The target is a beta-lactamase from Geobacteraceae, possibly just one domain of it: MKRVAIAFMLFSVFSALPAWSDYSRAREAYLMKDYPKALKMFQNEDDQASLYMIGYMYDHGEGVAQDGKQATEWYAKAAEKGSVKAMYRLGVMYSNGYGVDKDVNEAKKWYKKAAFKGFLPAKEALKRLEEGK

The starting design was a 79-residue minibinder: DQLIRLINRLFEKYGDQLSDDVINVAYVIADDDIDYDGMSDEELDAAIARLLEAILERAASTGLSEDDLASIREILASQ

Predicted structure:
């Protein structure tokens, strides 16, 4: 009786973990679905990534009741700190009326900011709005 | 910021098949400790596949629609 050999995989890859930052620890709690811990840790930070994640949690009702207005306020703070993903999400929210009244001109403003940073999805979204699609 | 290169490559290859919600979730889930700016296109493509797999592994927590998840599965199946 012959058995197909199963290759043993050694997990000795490039697995050197970087030093944990406060954002990285908060993100880990978020990925483990410990939303109260994640939110508390994100709120102790003032960086664009943490501010974005607070907005995302309100946007999706994770650890807090879903609240699109709160989401846009937190995303705007993140965008002011240079968060490209916050700029893009604000564009999406205003172009579709998610959590705010639909406002194509405001959507274009946010998409332009993200596109200026080289974010191709925002550039395409801006093109669609300018073409009336 | 390093994620822009990864997500732009994802969008270049699969943007016509993926909703804006998938793009947002990808930005959230992607490993931001990796230097994507130093990668070749082939390395980015491998990172994209791993990113799409990671999204599916967390599917219940992503809030993505079944249509979005099906699109991701179709992309991975074509690899």
């Amino acid at each position: 009786m012959k058995r197909v050999a199963i290759a043993f995989m050694l997990f000795s890859v490039f697995s050197a973990l970087p030093a944990w930052s406060d954002y990285s620890r908060a993100r880990e709690a978020y990925l483990m679905k410990d939303y109260p811990k994640a939110l508390k840790m994100f709120q102790n930070e003032d960086d664009q990534a943490s501010l974005y994640m607070i907005g995302y949690m309100y946007d999706h009702g994770e650890g807090v009741a879903q609240d699109g207005k709160q989401a846009t306020e937190w995303y705007a703070k993140a965008a002011e700190k240079g968060s490209v993903k916050a700029m893009y999400r604000l564009g999406v929210m205003y172009s579709n009326g998610y959590g705010v009244d639909k406002d194509v001109n405001e959507a274009k403003k946010w998409y332009k900011k993200a596109a200026f940073k080289g974010f191709l999805p925002a550039k395409e979204a801006l093109k669609r709005l300018e073409e009336g699609k | 910021d390093q994620l822009i290169r990864l997500i732009n490559r994802l969008f270049e290859k699969y943007g016509d098949q993926l909703s804006d919600d998938v793009i947002n979730v990808a930005y959230v889930i992607a490993d931001d400790d990796i230097d994507y700016d130093g990668m070749s296109d082939e390395e980015l493509d491998a990172a994209i596949a791993r990113l799409l797999e990671a999204i599916l592994e967390r599917a219940a927590s992503t809030g993505l629609s079944e249509d979005d998840l099906a699109s991701i599965r179709e992309i991975l199946a074509s690899q």

The site was a mostly helical surface. Binder helix 1 laid Ile4, Ile7 and Phe11 against a hydrophobic patch made of target Val84, Phe119, Leu120 and Pro121. Binder helix 2 ran from target Tyr88 and Arg128, past Lys85, to Tyr30, Met53 and Tyr56, and the backbone at its far end hydrogen-bonded to target Arg27. All structures and outcomes here were computed rather than measured, so real binding may differ.

Trial 1 was D1T+V25I, whose predicted affinity fell below that of the starting baseline. Binder Asp1 had only grazed target Val84, and Thr1 made no steady contact. Binder Ile25 brushed target Tyr56 just as valine had. Neither mutation added anything at the interface, while the backbone of binder Val28 lost its hydrogen bond to target Arg27. The starting design remained the baseline.

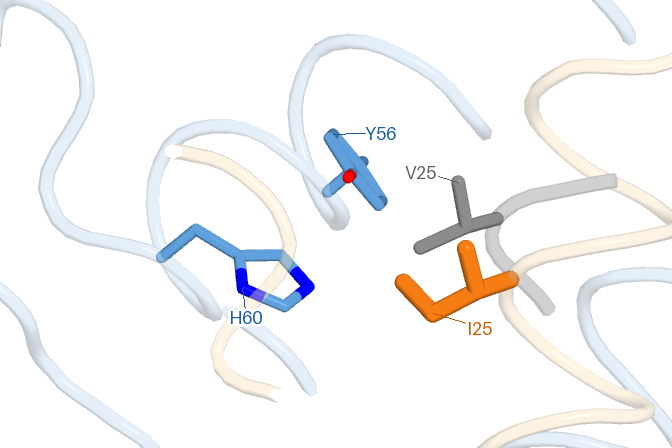
V25I beside target Tyr56 and His60, with the old side chain gray, the new one orange and target residues blue. Dashes in these pictures mark polar contacts in a single prediction; only those that persist from model to model count as bonds in the text.

According to the prediction, I4V+F11I in trial 2 made the binder much worse at holding the target. Binder Ile4 had rested on target Val84 and Phe119, and binder Phe11 on target Leu120, Pro121 and Glu124. The variant could not be placed reliably. Both replacements were still hydrophobic but smaller, so they may have covered too little of the patch.

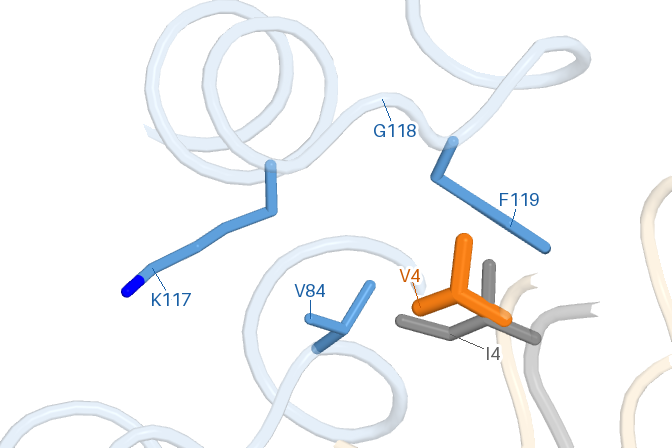
I4V with target Val84, Lys117, Gly118 and Phe119.

Computed affinity after I23D+Y27E, trial 3, stood far below that of the baseline. On helix 2, binder Ile23 had touched target Pro121, and binder Tyr27 had lain against target Lys85 and Phe119. No dependable binding mode emerged. Carboxylates are costly to strip of water, which plausibly made them poor partners for this largely nonpolar surface.

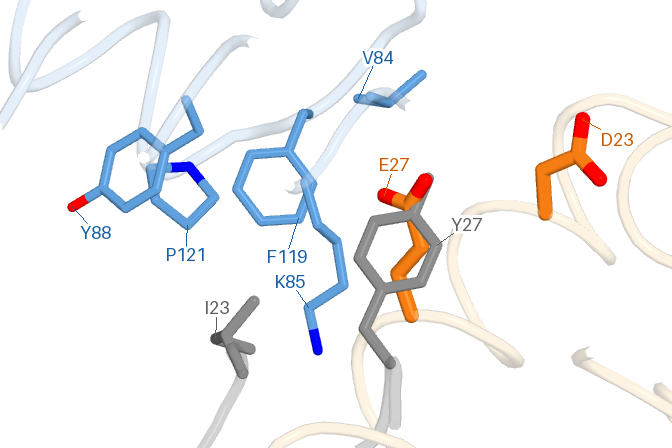
I23D and Y27E with target Val84, Lys85, Tyr88, Phe119 and Pro121.

In trial 4, the D21E+V28Y variant gained predicted affinity. Binder Asp21 had scarcely reached target Arg89, whereas Glu21, longer by a methylene, formed a salt bridge with it. Binder Val28 had sat against target Tyr30, Met53 and Tyr56; its tyrosine replacement hydrogen-bonded to Tyr30 and leaned on Tyr52 and Tyr56. The backbone of binder residues 28 to 30 let go of target Arg27, but the new contacts apparently outweighed that. Either mutation could have driven the gain, and both entered the baseline.

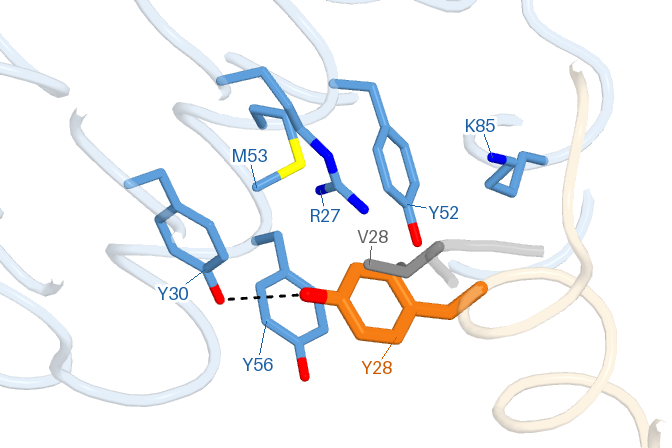
V28Y among target Arg27, Tyr30, Tyr52, Met53, Tyr56 and Lys85.

With I7L+Y27E in trial 5, modelled affinity sank far below the new baseline. Binder Ile7 and Tyr27 had both pressed on target Phe119, with the tyrosine also covering target Val84 and Lys85. The variant had no trustworthy pose. As in trial 3, a charge beside the hydrophobic patch was a reasonable suspect, though leucine's different branching could also have mattered.

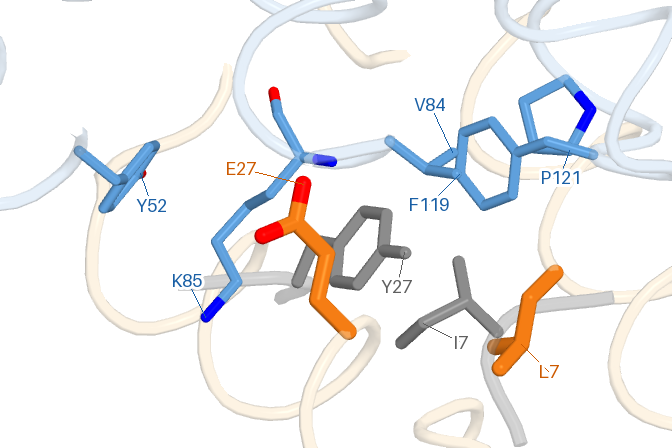
I7L and Y27E laid onto the earlier design's pose, with target Tyr52, Val84, Lys85, Phe119 and Pro121.

Trial 6, E21K+I23V, was predicted to weaken the binder's hold greatly. Binder Glu21 had paired with target Arg89, and binder Ile23 had nestled against target Tyr88, Phe119 and Pro121. Neither replacement kept a steady contact, and the binder shifted, with its Asn24 leaving target Tyr88 and Arg89. Lysine was probably repelled by the arginine, and valine may have been too short to fill the space.

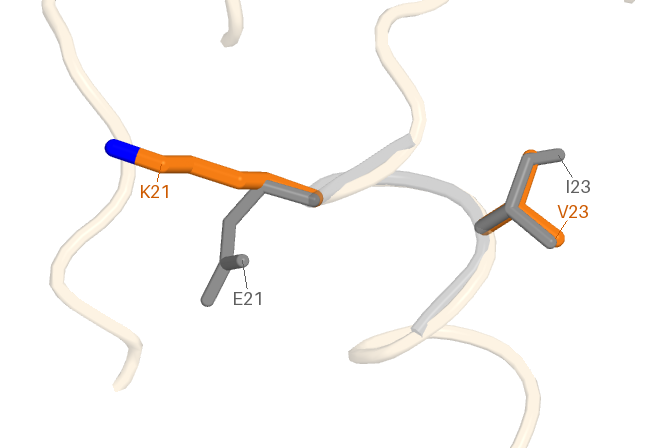
E21K and I23V, with the old binder laid onto the new pose and no target residue near enough to draw.

After N8E+Y28F in trial 7, expected affinity stood far below the baseline. Binder Asn8 had hydrogen-bonded to the backbone of target Gly118 and Leu120. Glu8 kept the Leu120 bond but not the one to Gly118, consistent with a carboxylate being unable to donate as an amide does. Binder Phe28 fitted among target Tyr30, Tyr52, Met53 and Tyr56 but had no hydroxyl to bond with Tyr30. Each mutation thus gave up a polar contact, and added packing did not seem to compensate.

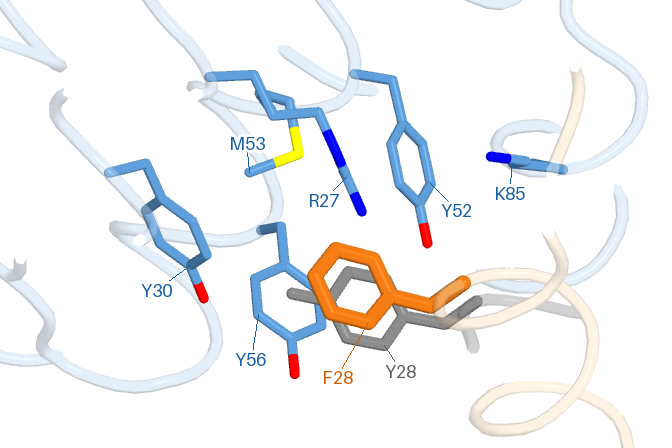
Y28F with target Arg27, Tyr30, Tyr52, Met53, Tyr56 and Lys85.

The Y27A+Y28N variant of trial 8 gained affinity in the prediction. Binder Ala27 gave up the ring's contacts with target Val84 and Phe119, but stayed against target Lys85 and bonded to it through the backbone. Binder Asn28 preserved the hydrogen bond to target Tyr30 and touched Met53 and Tyr56. The pose shifted, the backbone of binder residues 28 to 30 regained target Arg27, and binder Asp32 bonded to target Tyr23. The smaller side chains may together have let this end of helix 2 settle closer. Both were carried forward.

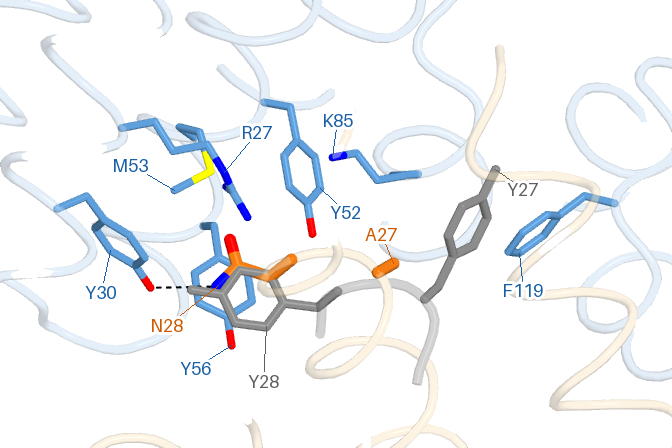
Y27A and Y28N with target Arg27, Tyr30, Met53, Tyr56, Lys85 and Phe119.

In trial 9, the F11N+D32M variant's computed affinity dropped far below that baseline. Binder Phe11 had covered target Leu120, Pro121 and Glu124, while Asp32, in a binder loop, had held target Tyr23. With no reliable pose, the new contacts were unknown. Putting an amide on a hydrophobic patch and removing a hydrogen-bond partner could each have hurt.

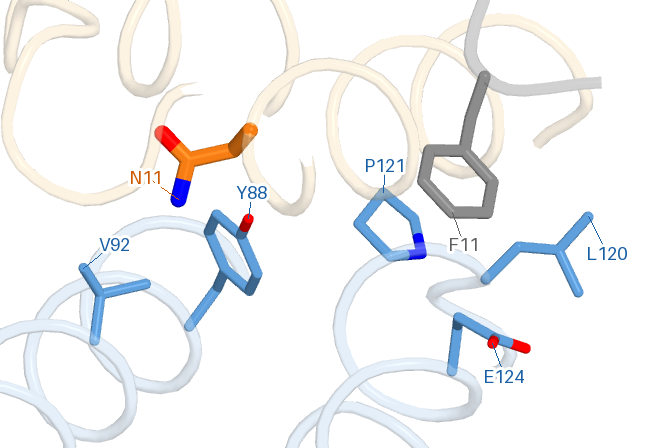
F11N laid onto the earlier design's pose, with target Tyr88, Val92, Leu120, Pro121 and Glu124.

The prediction for trial 10, D20P+N28I, was a much poorer grip on the target. Binder Asp20 had bonded to target Tyr88 and touched Val92, whereas proline only skimmed Tyr88. Binder Ile28 still lay against the target's tyrosines and Met53, but the bonds from that position to target Tyr30 and Arg27 were gone. The following binder loop also came away from target Trp20 and Tyr23, suggesting that helix 2 had lost anchorage at both ends.

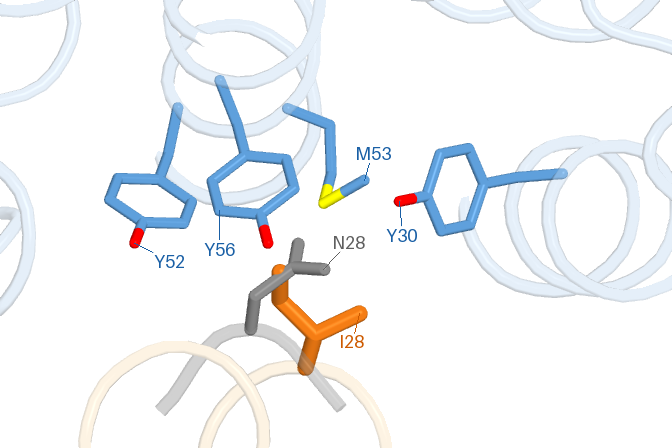
N28I with target Tyr30, Tyr52, Met53 and Tyr56.

Modelled affinity after D20G+E21R, trial 11, was far lower than the baseline's. The mutations removed the binder acids that had engaged target Tyr88 and Arg89, and no convincing complex resulted. Glycine tends to loosen a helix, and arginine, like the earlier lysine at binder position 21, would be expected to repel target Arg89.

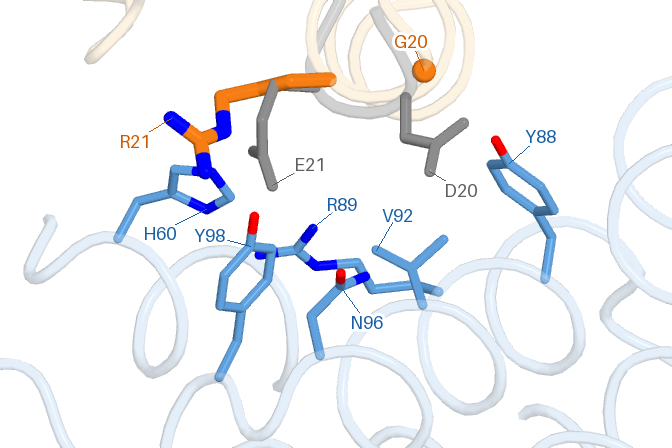
D20G and E21R laid onto the earlier design's pose, with target His60, Tyr88, Arg89, Val92 and Tyr98.

The D20W+N28L variant in trial 12 lost a great deal of predicted affinity. Binder Trp20 rested on target Pro121 in place of the aspartate's bond to Tyr88. Binder Leu28 kept none of the asparagine's contacts around target Tyr30. The pose moved, and the binder backbone lost bonds to target Lys85 and Arg27. The bulky indole may have displaced the helix, the leucine may have failed to secure it, or both.

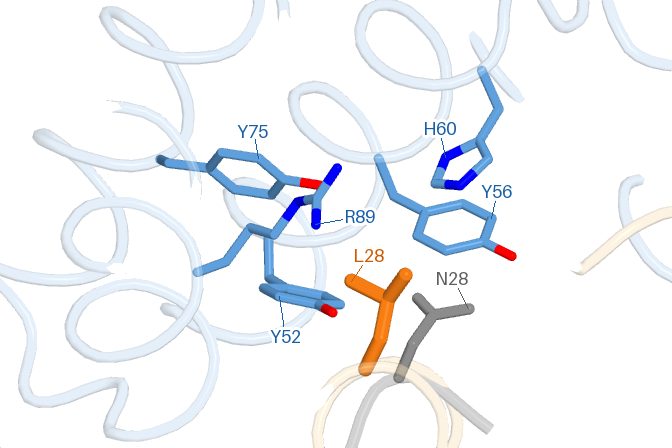
N28L with the old binder laid onto the new pose, near target Tyr52, Tyr56, His60, Tyr75 and Arg89.

For E12Q+D33K, trial 13, expected affinity fell far beneath the baseline. Binder Glu12 had touched target Leu120, and binder Asp33 had lain against target Trp20 and hydrogen-bonded to it. The variant's position on the target was uncertain. Lysine cannot accept a hydrogen bond from an indole, which made it the likelier culprit, but the milder glutamine swap was not tested alone.

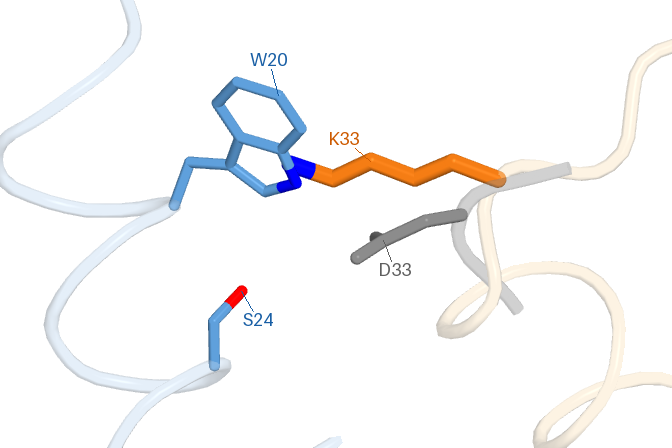
D33K laid onto the earlier design's pose, with target Trp20 and Ser24.

As modelled, F11V+I23L in trial 14 left the binder far less able to hold the target. Binder Val11 retained target Leu120 and Pro121 but no longer reached Glu124, and binder Leu23 retained target Pro121 but lost Tyr88. Further along, binder Asn28 lost its bonds to target Arg27 and Tyr30. Side-chain size and shape here seemed to affect how the rest of helix 2 was seated.

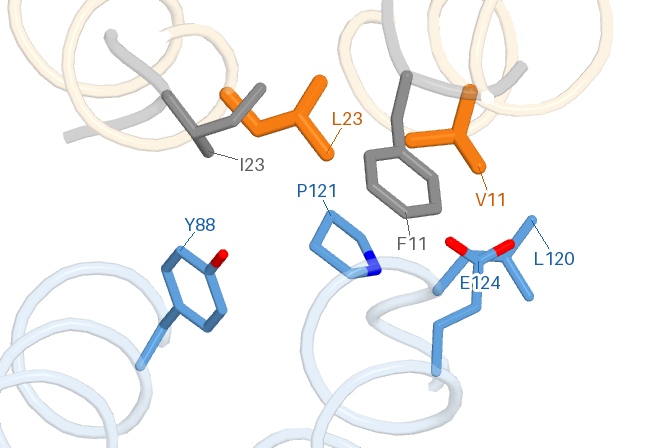
F11V and I23L with target Tyr88, Leu120, Pro121 and Glu124.

Predicted affinity after N24H+I29L, trial 15, stood above that of the baseline. Binder Asn24 had simply rested against target Arg89. His24 kept that contact, reached target Tyr56, and hydrogen-bonded to target His60 and Arg89. An imidazole offers both a flat face and polar nitrogens, which plausibly suited this mixed surface. Binder Leu29 made the same backbone bond to target Arg27 as isoleucine had, and binder Asn28 picked up target Tyr52. The contacts pointed toward histidine, though no variant separated the mutations. Both joined the baseline.

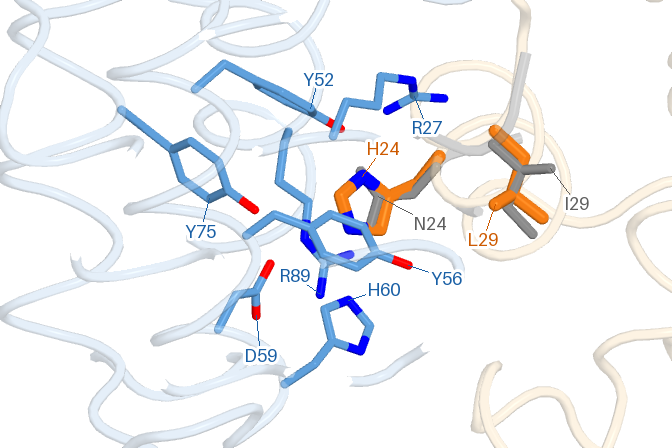
N24H and I29L with target Arg27, Tyr52, Tyr56, Asp59, His60 and Arg89.

In trial 16, the N28L+L29Q variant suffered a large loss of computed affinity. Binder Leu28 stayed on target Met53 and Tyr56 but lacked the asparagine's bonds to Tyr30 and Arg27. Binder Gln29 and Ala30 lost their backbone bonds to target Arg27, and the bonds from binder His24 to target His60 and from binder Asp32 to target Tyr23 also went. Once more, a nonpolar replacement for binder Asn28 accompanied a wider unravelling.

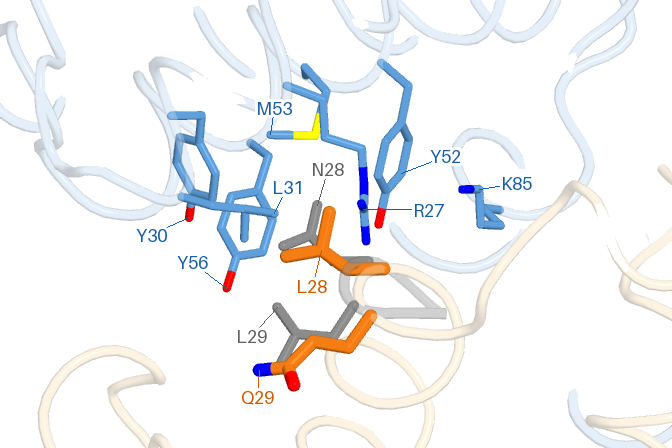
N28L and L29Q with target Arg27, Tyr30, Leu31, Tyr52, Met53 and Tyr56.

With N8Y+A27E in trial 17, predicted affinity sank far below the baseline. Binder Asn8 had gripped the backbone of target Gly118 and Leu120, and binder Ala27 had sat against target Lys85. No pose could be assigned with confidence. Tyrosine was probably too large to copy the amide's geometry, and glutamate at binder position 27 again came with a large loss despite the nearby lysine.

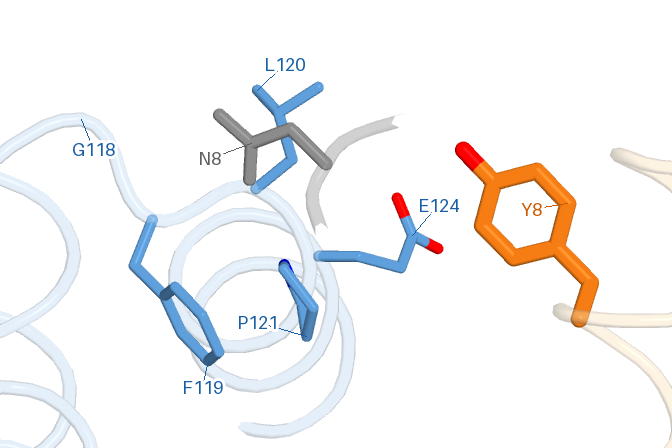
N8Y laid onto the earlier design's pose, with target Gly118, Phe119, Leu120, Pro121 and Glu124.

The best design overall came from trial 15 and carried D21E+N24H+Y27A+V28N+I29L relative to the start. It was predicted to bind far better than the starting design, with a confidently modelled interface.

Its sequence was: DQLIRLINRLFEKYGDQLSDEVIHVAANLADDDIDYDGMSDEELDAAIARLLEAILERAASTGLSEDDLASIREILASQ

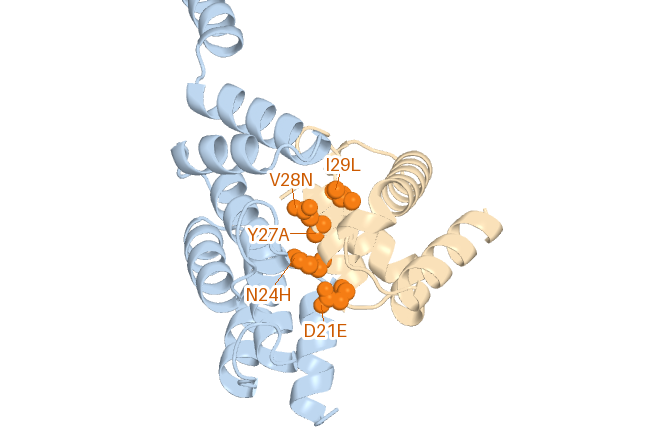
The whole final complex, with the target pale blue, the binder pale orange and side chains that differ from the start as orange spheres.

Since mutations always came in pairs, preferences at single positions remain inferences. On binder helix 1, the predictions favored full-sized hydrophobics, Ile4, Ile7 and Phe11, over the target patch around Phe119, Leu120 and Pro121, with binder Asn8 bonding to the target backbone. On binder helix 2, they favored Asp20 and Ile23 at target Tyr88, Glu21 at target Arg89, and His24 among target Tyr56, His60 and Arg89. Alanine sufficed at binder position 27. Binder position 28 did best with a side chain able to hydrogen-bond to target Tyr30, especially a compact one that left the neighboring backbone on target Arg27 and binder Asp32 on target Tyr23.

The binder changes to avoid, by these predictions, were smaller or polar residues at 4 and 11, reshaping Ile23, replacing Asn8 or the aspartates at 20, 32 and 33, a positive charge at 21, glutamate at 27, and a purely hydrophobic side chain at 28.